# Minibinder variants against the SH3b domain of bacteriocin BCN5

The target was the SH3b domain of bacteriocin BCN5 from Clostridium perfringens.

Target sequence: EATGEVINVQSFLNVREGAGLYTNSIGQLRQGNKVNIVAKNGDWYKIKYGSEYGYVNSGYIIILK

Starting binder sequence: SEERKRRRARLLEEFAEFLAARGFSEPEIIRIVEQTDYLELLRFARFIRRKYAGSASKAELQEALKAPLPPKTAEDEADEQ

This is the structural model for those sequences.
Amino acid sequence: EATGEVINVQSFLNVREGAGLYTNSIGQLRQGNKVNIVAKNGDWYKIKYGSEYGYVNSGYIIILK
Amino acid sequence: SEERKRRRARLLEEFAEFLAARGFSEPEIIRIVEQTDYLELLRFARFIRRKYAGSASKAELQEALKAPLPPKTAEDEADEQ
Repeated sequence: EATGEVINVQSFLNVREGAGLYTNSIGQLRQGNKVNIVAKNGDWYKIKYGSEYGYVNSGYIIILK
Repeated sequence: SEERKRRRARLLEEFAEFLAARGFSEPEIIRIVEQTDYLELLRFARFIRRKYAGSASKAELQEALKAPLPPKTAEDEADEQ
């Protein structure tokens, strides 16, 4: 659906199993990493993550054009 | 496991509430939770619960967040299997 870039992180950004702050983290992204956004669920973007999907807080993603 | 996921979520939620009670803003708390290694944050939350049990200031917590974690405890190891 869109391409995003991780911004405003010093070390990394957690990739979550669900669209919630307290759900399990299934991975990490670093400043500048690009992601394929397939949906938005509240404050969370659903992204392609390896062979699965994950969720990232939209406040740390900028949409690229 | 589902029980472990629920226990972890509860621990982090309680930790976030503890930080809020000590004057951390919501953006600060979200940054901590989103930008700290998940297992390390869980260990830190358990450490703070043990050591500071309601008496720590914001400044003390900020310094503790910068410090190296103490060695894993039995509770940490049990959670991580």

All structures and outcomes here were predicted computationally, and none was tested in the laboratory.

## 1. Lys5Leu

Lys5, in the binder's first helix, formed a salt bridge with target Glu17. Replacing it with leucine left computed binding about level with the starting design, which remained the running best. Leu5 lay against target Asn24, which also gained a hydrogen bond from binder Arg8. These contacts may have offset the lost salt bridge and reduced packing on target Tyr22.

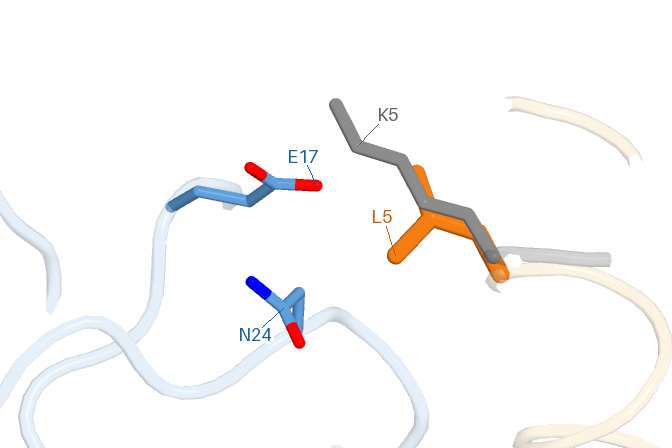
Lys5Leu with target Glu17 and Asn24, showing the old side chain in gray, the new one in orange and target residues in blue. Each close-up shows one of several predicted models, with close polar atoms joined by dashes; only those that persist from model to model count as bonds in the text.

## 2. Gln35Ala

Binder Gln35, at the end of helix 2, hydrogen-bonded to the backbone of target Asn8 and Gln10, touched Val9 and bonded to Ser11 through its own backbone. Alanine was predicted to be harmful and was not kept. The binder could no longer be placed reliably, perhaps because a methyl group was too short to reach this target loop.

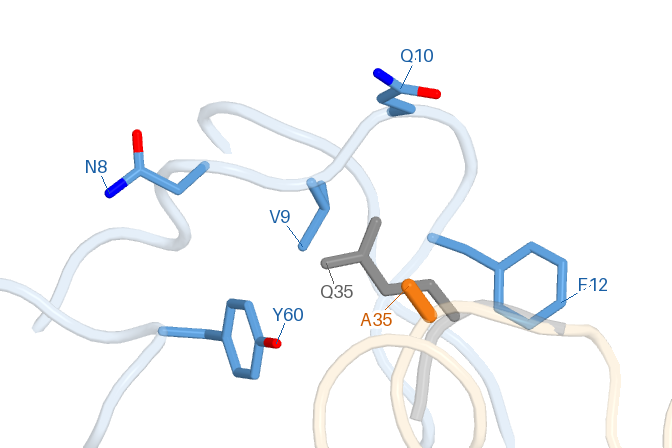
Gln35Ala with target Asn8, Val9, Gln10, Phe12 and Tyr60.

## 3. Ala9Met and Arg31Ser

Binder Ala9 in helix 1 rested on target Tyr22, while Arg31 in helix 2 only grazed target Tyr60. With both substitutions the modelled interaction got weaker, and the pair was dropped. No dependable binding arrangement emerged. Methionine may have crowded Tyr22, but neither substitution was tested alone.

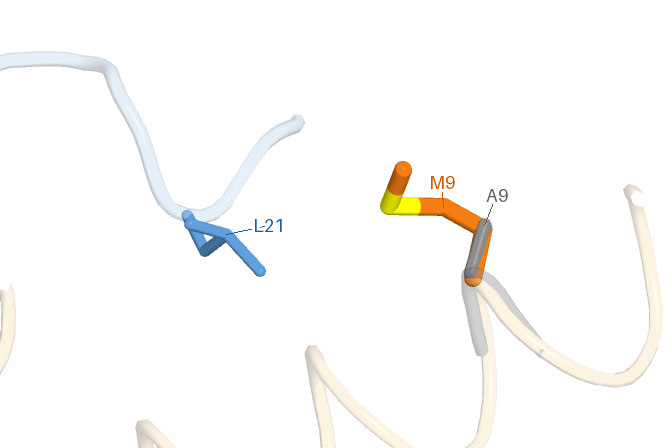
Ala9Met near target Leu21, with the old binder superimposed on the new pose.

## 4. Phe47Ser and Lys72Pro

Neither Phe47, in the binder's third helix, nor Lys72, in a later loop, made lasting contact with the target. Together the substitutions were expected to enhance affinity, and this variant became the running best. The new residues made no lasting contact either, and binder Asp37 lost its packing against target Phe12. The contacts did not explain the gain or show which substitution mattered.

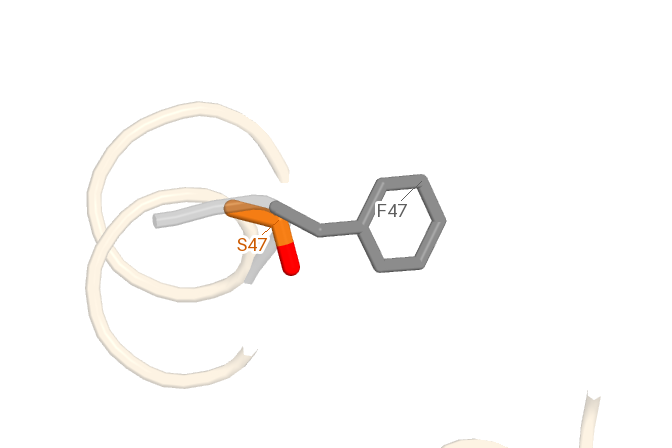
Phe47Ser, with no target residue near enough to draw.

## 5. Glu34Gln and Gln35Leu

Binder Glu34, in helix 2, formed a salt bridge with target Arg16, bonded to Asn14 through its backbone and lay against Leu21, Trp44, Asn57 and Tyr60. Its neighbour Gln35 engaged the target loop from Asn8 to Ser11. Computed binding went down sharply, and the variant was discarded. Its placement on the target was uncertain. Losing a charge and the hydrogen bonds to the loop at once may have been too costly, though the two effects could not be separated.

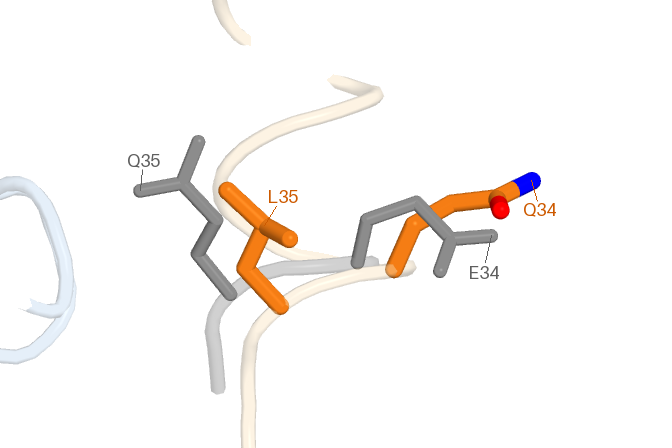
Glu34Gln and Gln35Leu, with the old binder overlaid on the new pose and no target residue within drawing range.

## 6. Ala16Ser

Ala16, in the binder's first helix, sat against target Tyr22. Serine was predicted to be harmless but no better, so the running best stood. Ser16 kept the packing and added a hydrogen bond to Tyr22, which may have merely repaid the cost of taking its hydroxyl out of water.

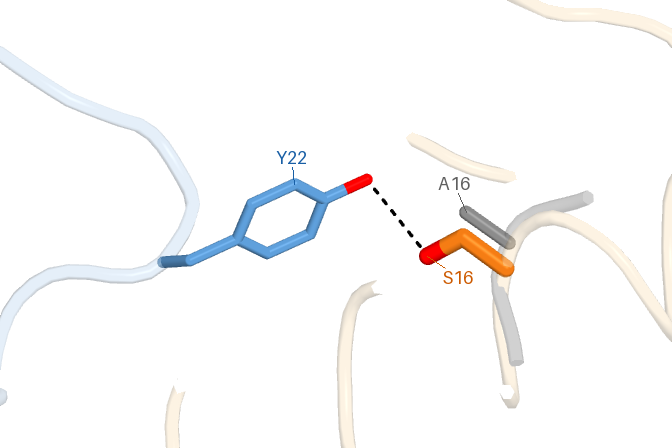
Ala16Ser beside target Tyr22.

## 7. Thr36Val

Binder Thr36, in the loop between helices 2 and 3, hydrogen-bonded to target Asn14 through its backbone. Valine was expected to reduce affinity greatly and was rejected. The prediction gave no trustworthy pose. Valine resembles threonine in shape and offers the same backbone groups, so the missing hydroxyl may have helped hold the loop in position.

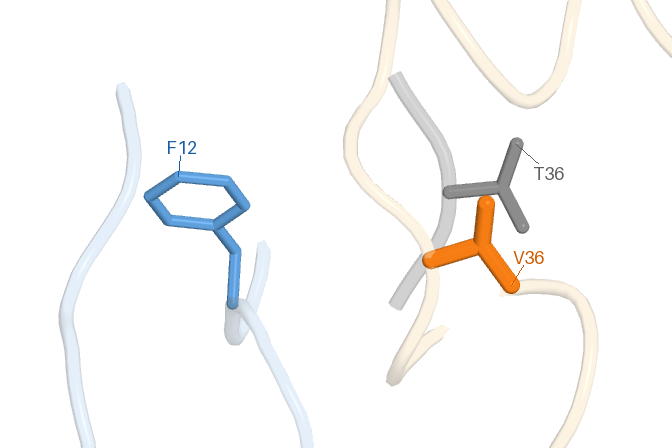
Thr36Val near target Phe12.

## 8. Val33Phe

Binder Val33, in helix 2, touched target Leu21 and used its backbone to hydrogen-bond to Asn14 and Arg16. The modelled interaction got much stronger with phenylalanine, which joined Ser47 and Pro72 in the running best. Phe33 kept those contacts and also reached target Tyr22. Covering the adjacent leucine and tyrosine with one large nonpolar ring probably outweighed the contacts lost between binder Glu34 and target Asn57 and Tyr60, and between binder Gln35 and target Ser11.

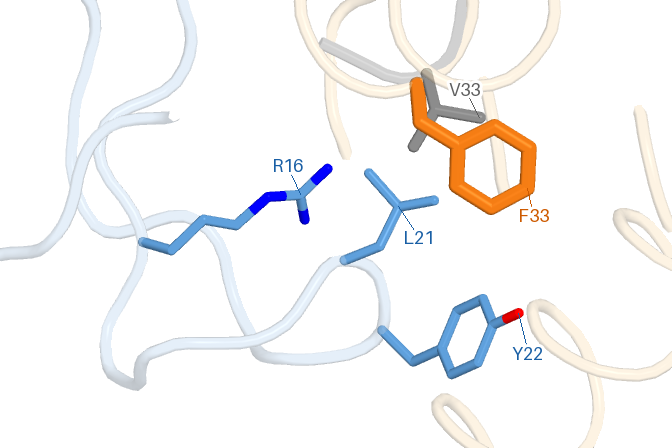
Val33Phe with target Arg16, Leu21 and Tyr22.

## 9. Glu13Phe and Glu34Met

Binder Glu13, in helix 1, leaned on target Tyr22, while binder Glu34 paired with target Arg16 and contacted Asn14, Leu21 and Trp44. Computed binding hardly moved, and neither substitution was carried forward. Phe13 still met Tyr22. Met34 kept the backbone bonds to Asn14 and packed widely, including against target Leu13, Arg16, Leu21, Trp44 and Asn57. This packing may have replaced the salt bridge, although Phe13 could also have masked a loss.

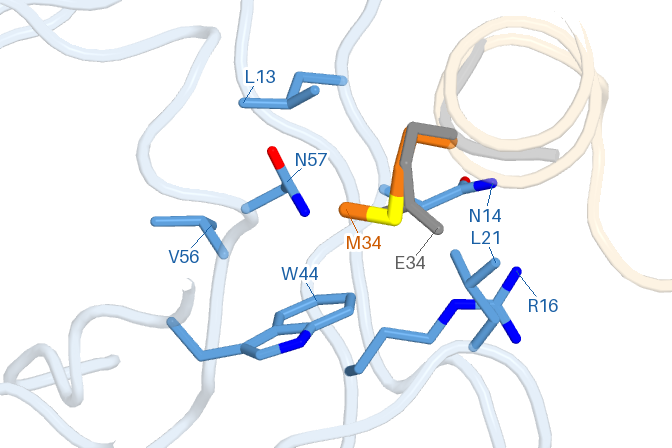
Glu34Met among target Leu13, Asn14, Arg16, Leu21, Trp44, Val56 and Asn57.

## 10. Glu13Leu

Binder Glu13, which rested on target Tyr22, was next replaced on its own. Leucine was predicted to be very harmful, so glutamate stayed. Leu13 still touched Tyr22, but binder Ala16 and Ile30 lost contact with target Tyr22 and Leu21 respectively, while binder Arg31 and Glu34 gained contacts. The binder may have shifted, but these changes did not account for so large a drop.

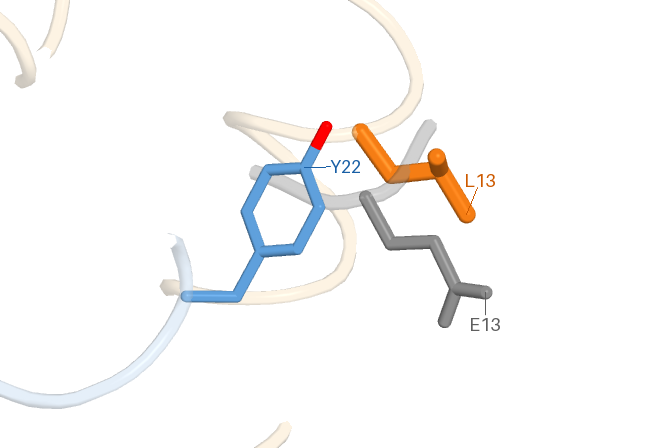
Glu13Leu beside target Tyr22.

## 11. Tyr38Gln

Tyr38, at the start of the binder's third helix, lay across target Asn24 and Ser25. With glutamine the modelled interaction was about as strong, and the running best was unchanged. Gln38 hydrogen-bonded to target Arg16 and Asn24 and still touched Ser25, suggesting that this polar patch accepted hydrogen bonds in place of ring packing.

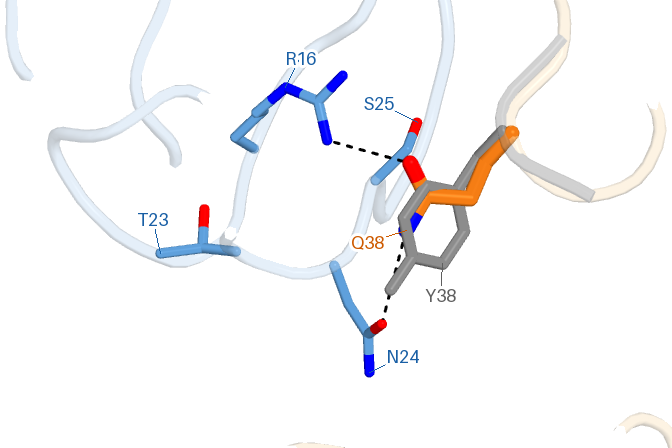
Tyr38Gln with target Arg16, Thr23, Asn24 and Ser25.

## 12. Lys5Asn

Binder Lys5 still made its salt bridge to target Glu17. Asparagine was expected to leave affinity much the same and was not adopted. Asn5 only brushed Glu17. As with leucine here, the salt bridge seemed dispensable, as such pairs often are when water competes for both charges.

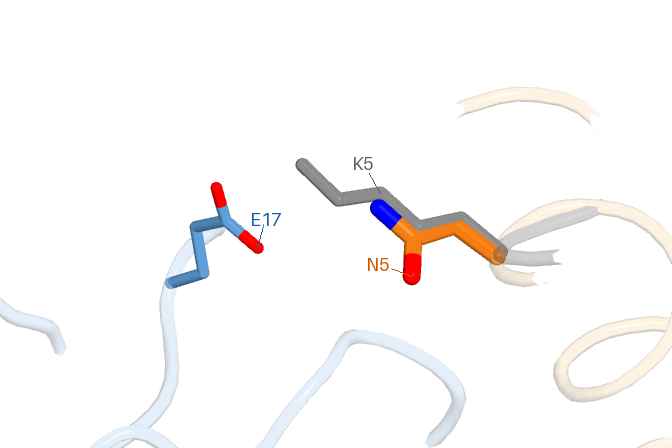
Lys5Asn near target Glu17.

## 13. Glu34Asn and Tyr38His

Binder Glu34 engaged target Asn14, Arg16, Leu21 and Trp44, and binder Tyr38 covered target Asn24 and Ser25. Computed binding went down, and the pair was set aside. Asn34 retained the backbone bonds to Asn14 but lost Arg16, Leu21 and Trp44, touching target Leu13 and Tyr60 instead. His38 kept its packing and added hydrogen bonds to target Arg16 and Asn24. The shorter side chain at position 34 was the likelier cause, though it was not tested separately.

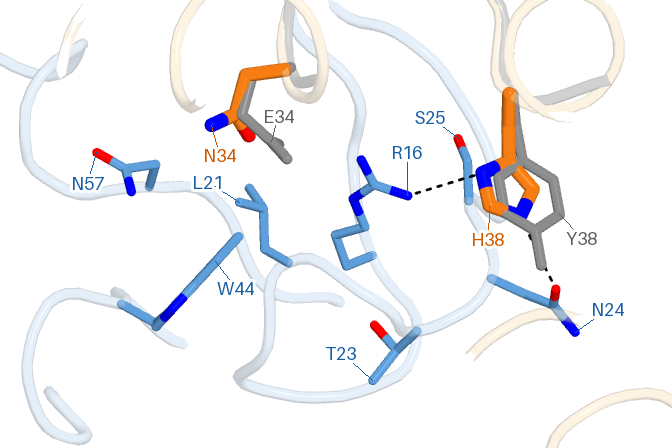
Glu34Asn and Tyr38His with target residues including Arg16, Leu21, Asn24, Ser25 and Trp44.

## 14. Asp37His

Asp37, in the binder loop before helix 3, hydrogen-bonded to target Gln28. Histidine was predicted to be roughly neutral, so aspartate remained. His37 made only glancing contact with target Phe12 and Gln28, while binder Glu34 regained target Asn57 and Tyr60. The hydrogen bond was probably either minor or compensated.

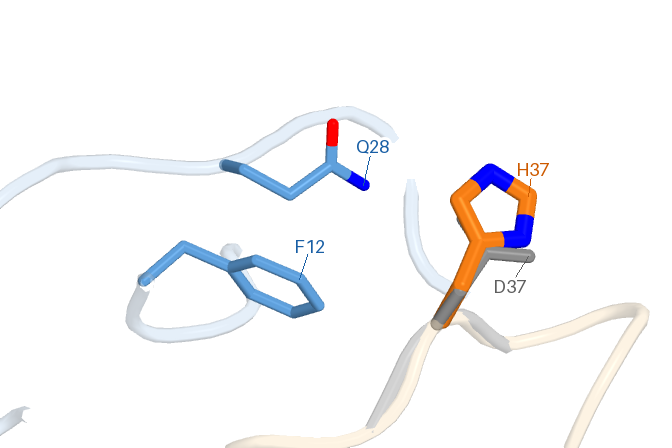
Asp37His with target Phe12 and Gln28.

## 15. Phe33Val and Tyr38His

This variant reverted binder Phe33, which spanned target Leu21 and Tyr22, and replaced Tyr38, which lay on target Asn24 and Ser25. The modelled interaction became far weaker, and the running best was retained. The binder's position was too uncertain to assign contacts. Loss of the phenylalanine ring was a plausible cause, given its effect in variant 8, but His38 appeared only in weaker variants and may have contributed.

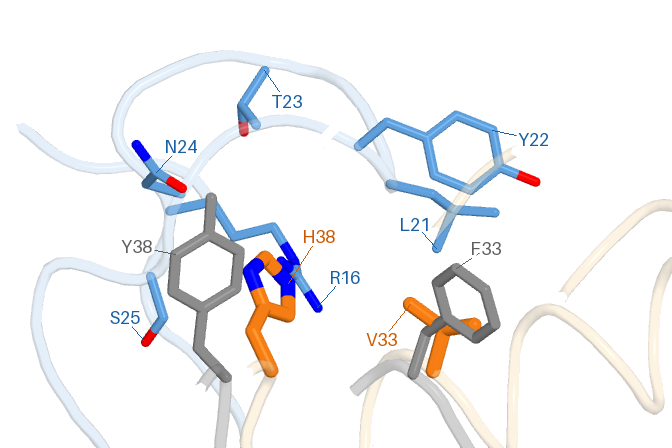
Phe33Val and Tyr38His with target Arg16 and Leu21 through Ser25.

## 16. Gln35Met

Binder Gln35 hydrogen-bonded to the backbone of target Asn8 and Gln10 and touched Val9. Computed binding held about steady with methionine, which was not kept. Met35 gave up those bonds but nestled against target Val9 and Tyr60, and its backbone bonded to Ser11. Set beside alanine and leucine, this suggested that a long, unbranched side chain mattered more than polarity. However, those earlier variants lacked Phe33, and leucine came with another substitution.

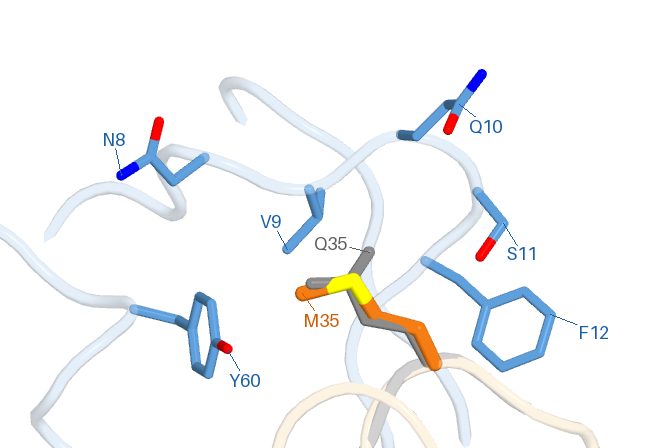
Gln35Met with target Asn8 through Phe12 and Tyr60.

## 17. Ile48Leu

Ile48, in the binder's third helix, had no persistent contact with the target. Leucine was predicted to be slightly helpful and entered the running best. Leu48 had no such contact either, so the interface offered no explanation for the small gain.

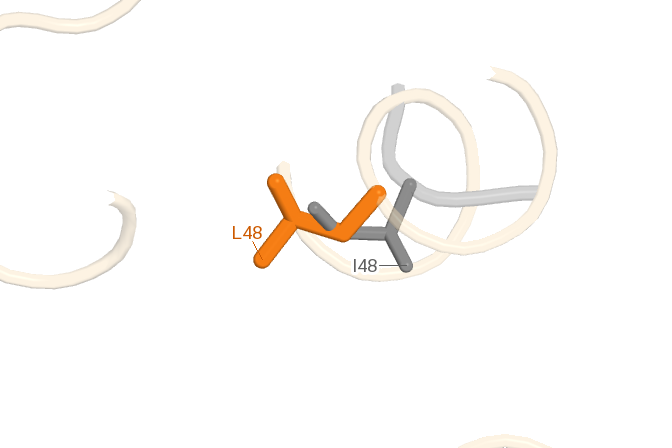
Ile48Leu, with no target residue close enough to show.

## The final design and what the predictions favored

The best design overall carried Val33Phe, Phe47Ser, Ile48Leu and Lys72Pro. Its computed binding was far stronger than that of the start, and its interface was predicted with confidence.

Final binder sequence: SEERKRRRARLLEEFAEFLAARGFSEPEIIRIFEQTDYLELLRFARSLRRKYAGSASKAELQEALKAPLPPPTAEDEADEQ

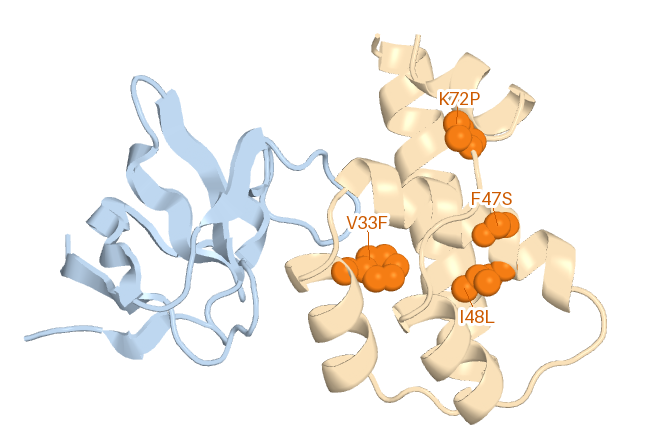
The final complex, with the target in pale blue, the binder in pale orange and side chains that differ from the start as orange spheres.

The predictions favored an interface built on binder positions 33 to 36, whose backbone hydrogen-bonded to target Asn14 and Arg16. The clearest preference was for an aromatic ring at 33, covering target Leu21 and Tyr22. Position 34 appeared to need a side chain long enough to reach target Arg16, Leu21 and Trp44, either glutamate or methionine, though it was only changed in pairs. Glutamine or methionine suited position 35 beside target Val9, and threonine suited 36.

Binder positions 9, 12, 13 and 16 added packing around target Tyr22, with alanine serving at 9 and alanine or serine at 16. Positions 5, 37 and 38 tolerated the single substitutions tried, and extra hydrogen bonds at 16 or 38 brought no predicted gain. Changes away from the interface also helped, for reasons that stayed unclear.

The predictions argued against leucine at 13, alanine at 35, valine at 36 and a return to valine at 33. With less certainty, because they came only in pairs, they also disfavored methionine at 9, glutamine or asparagine at 34, and leucine at 35.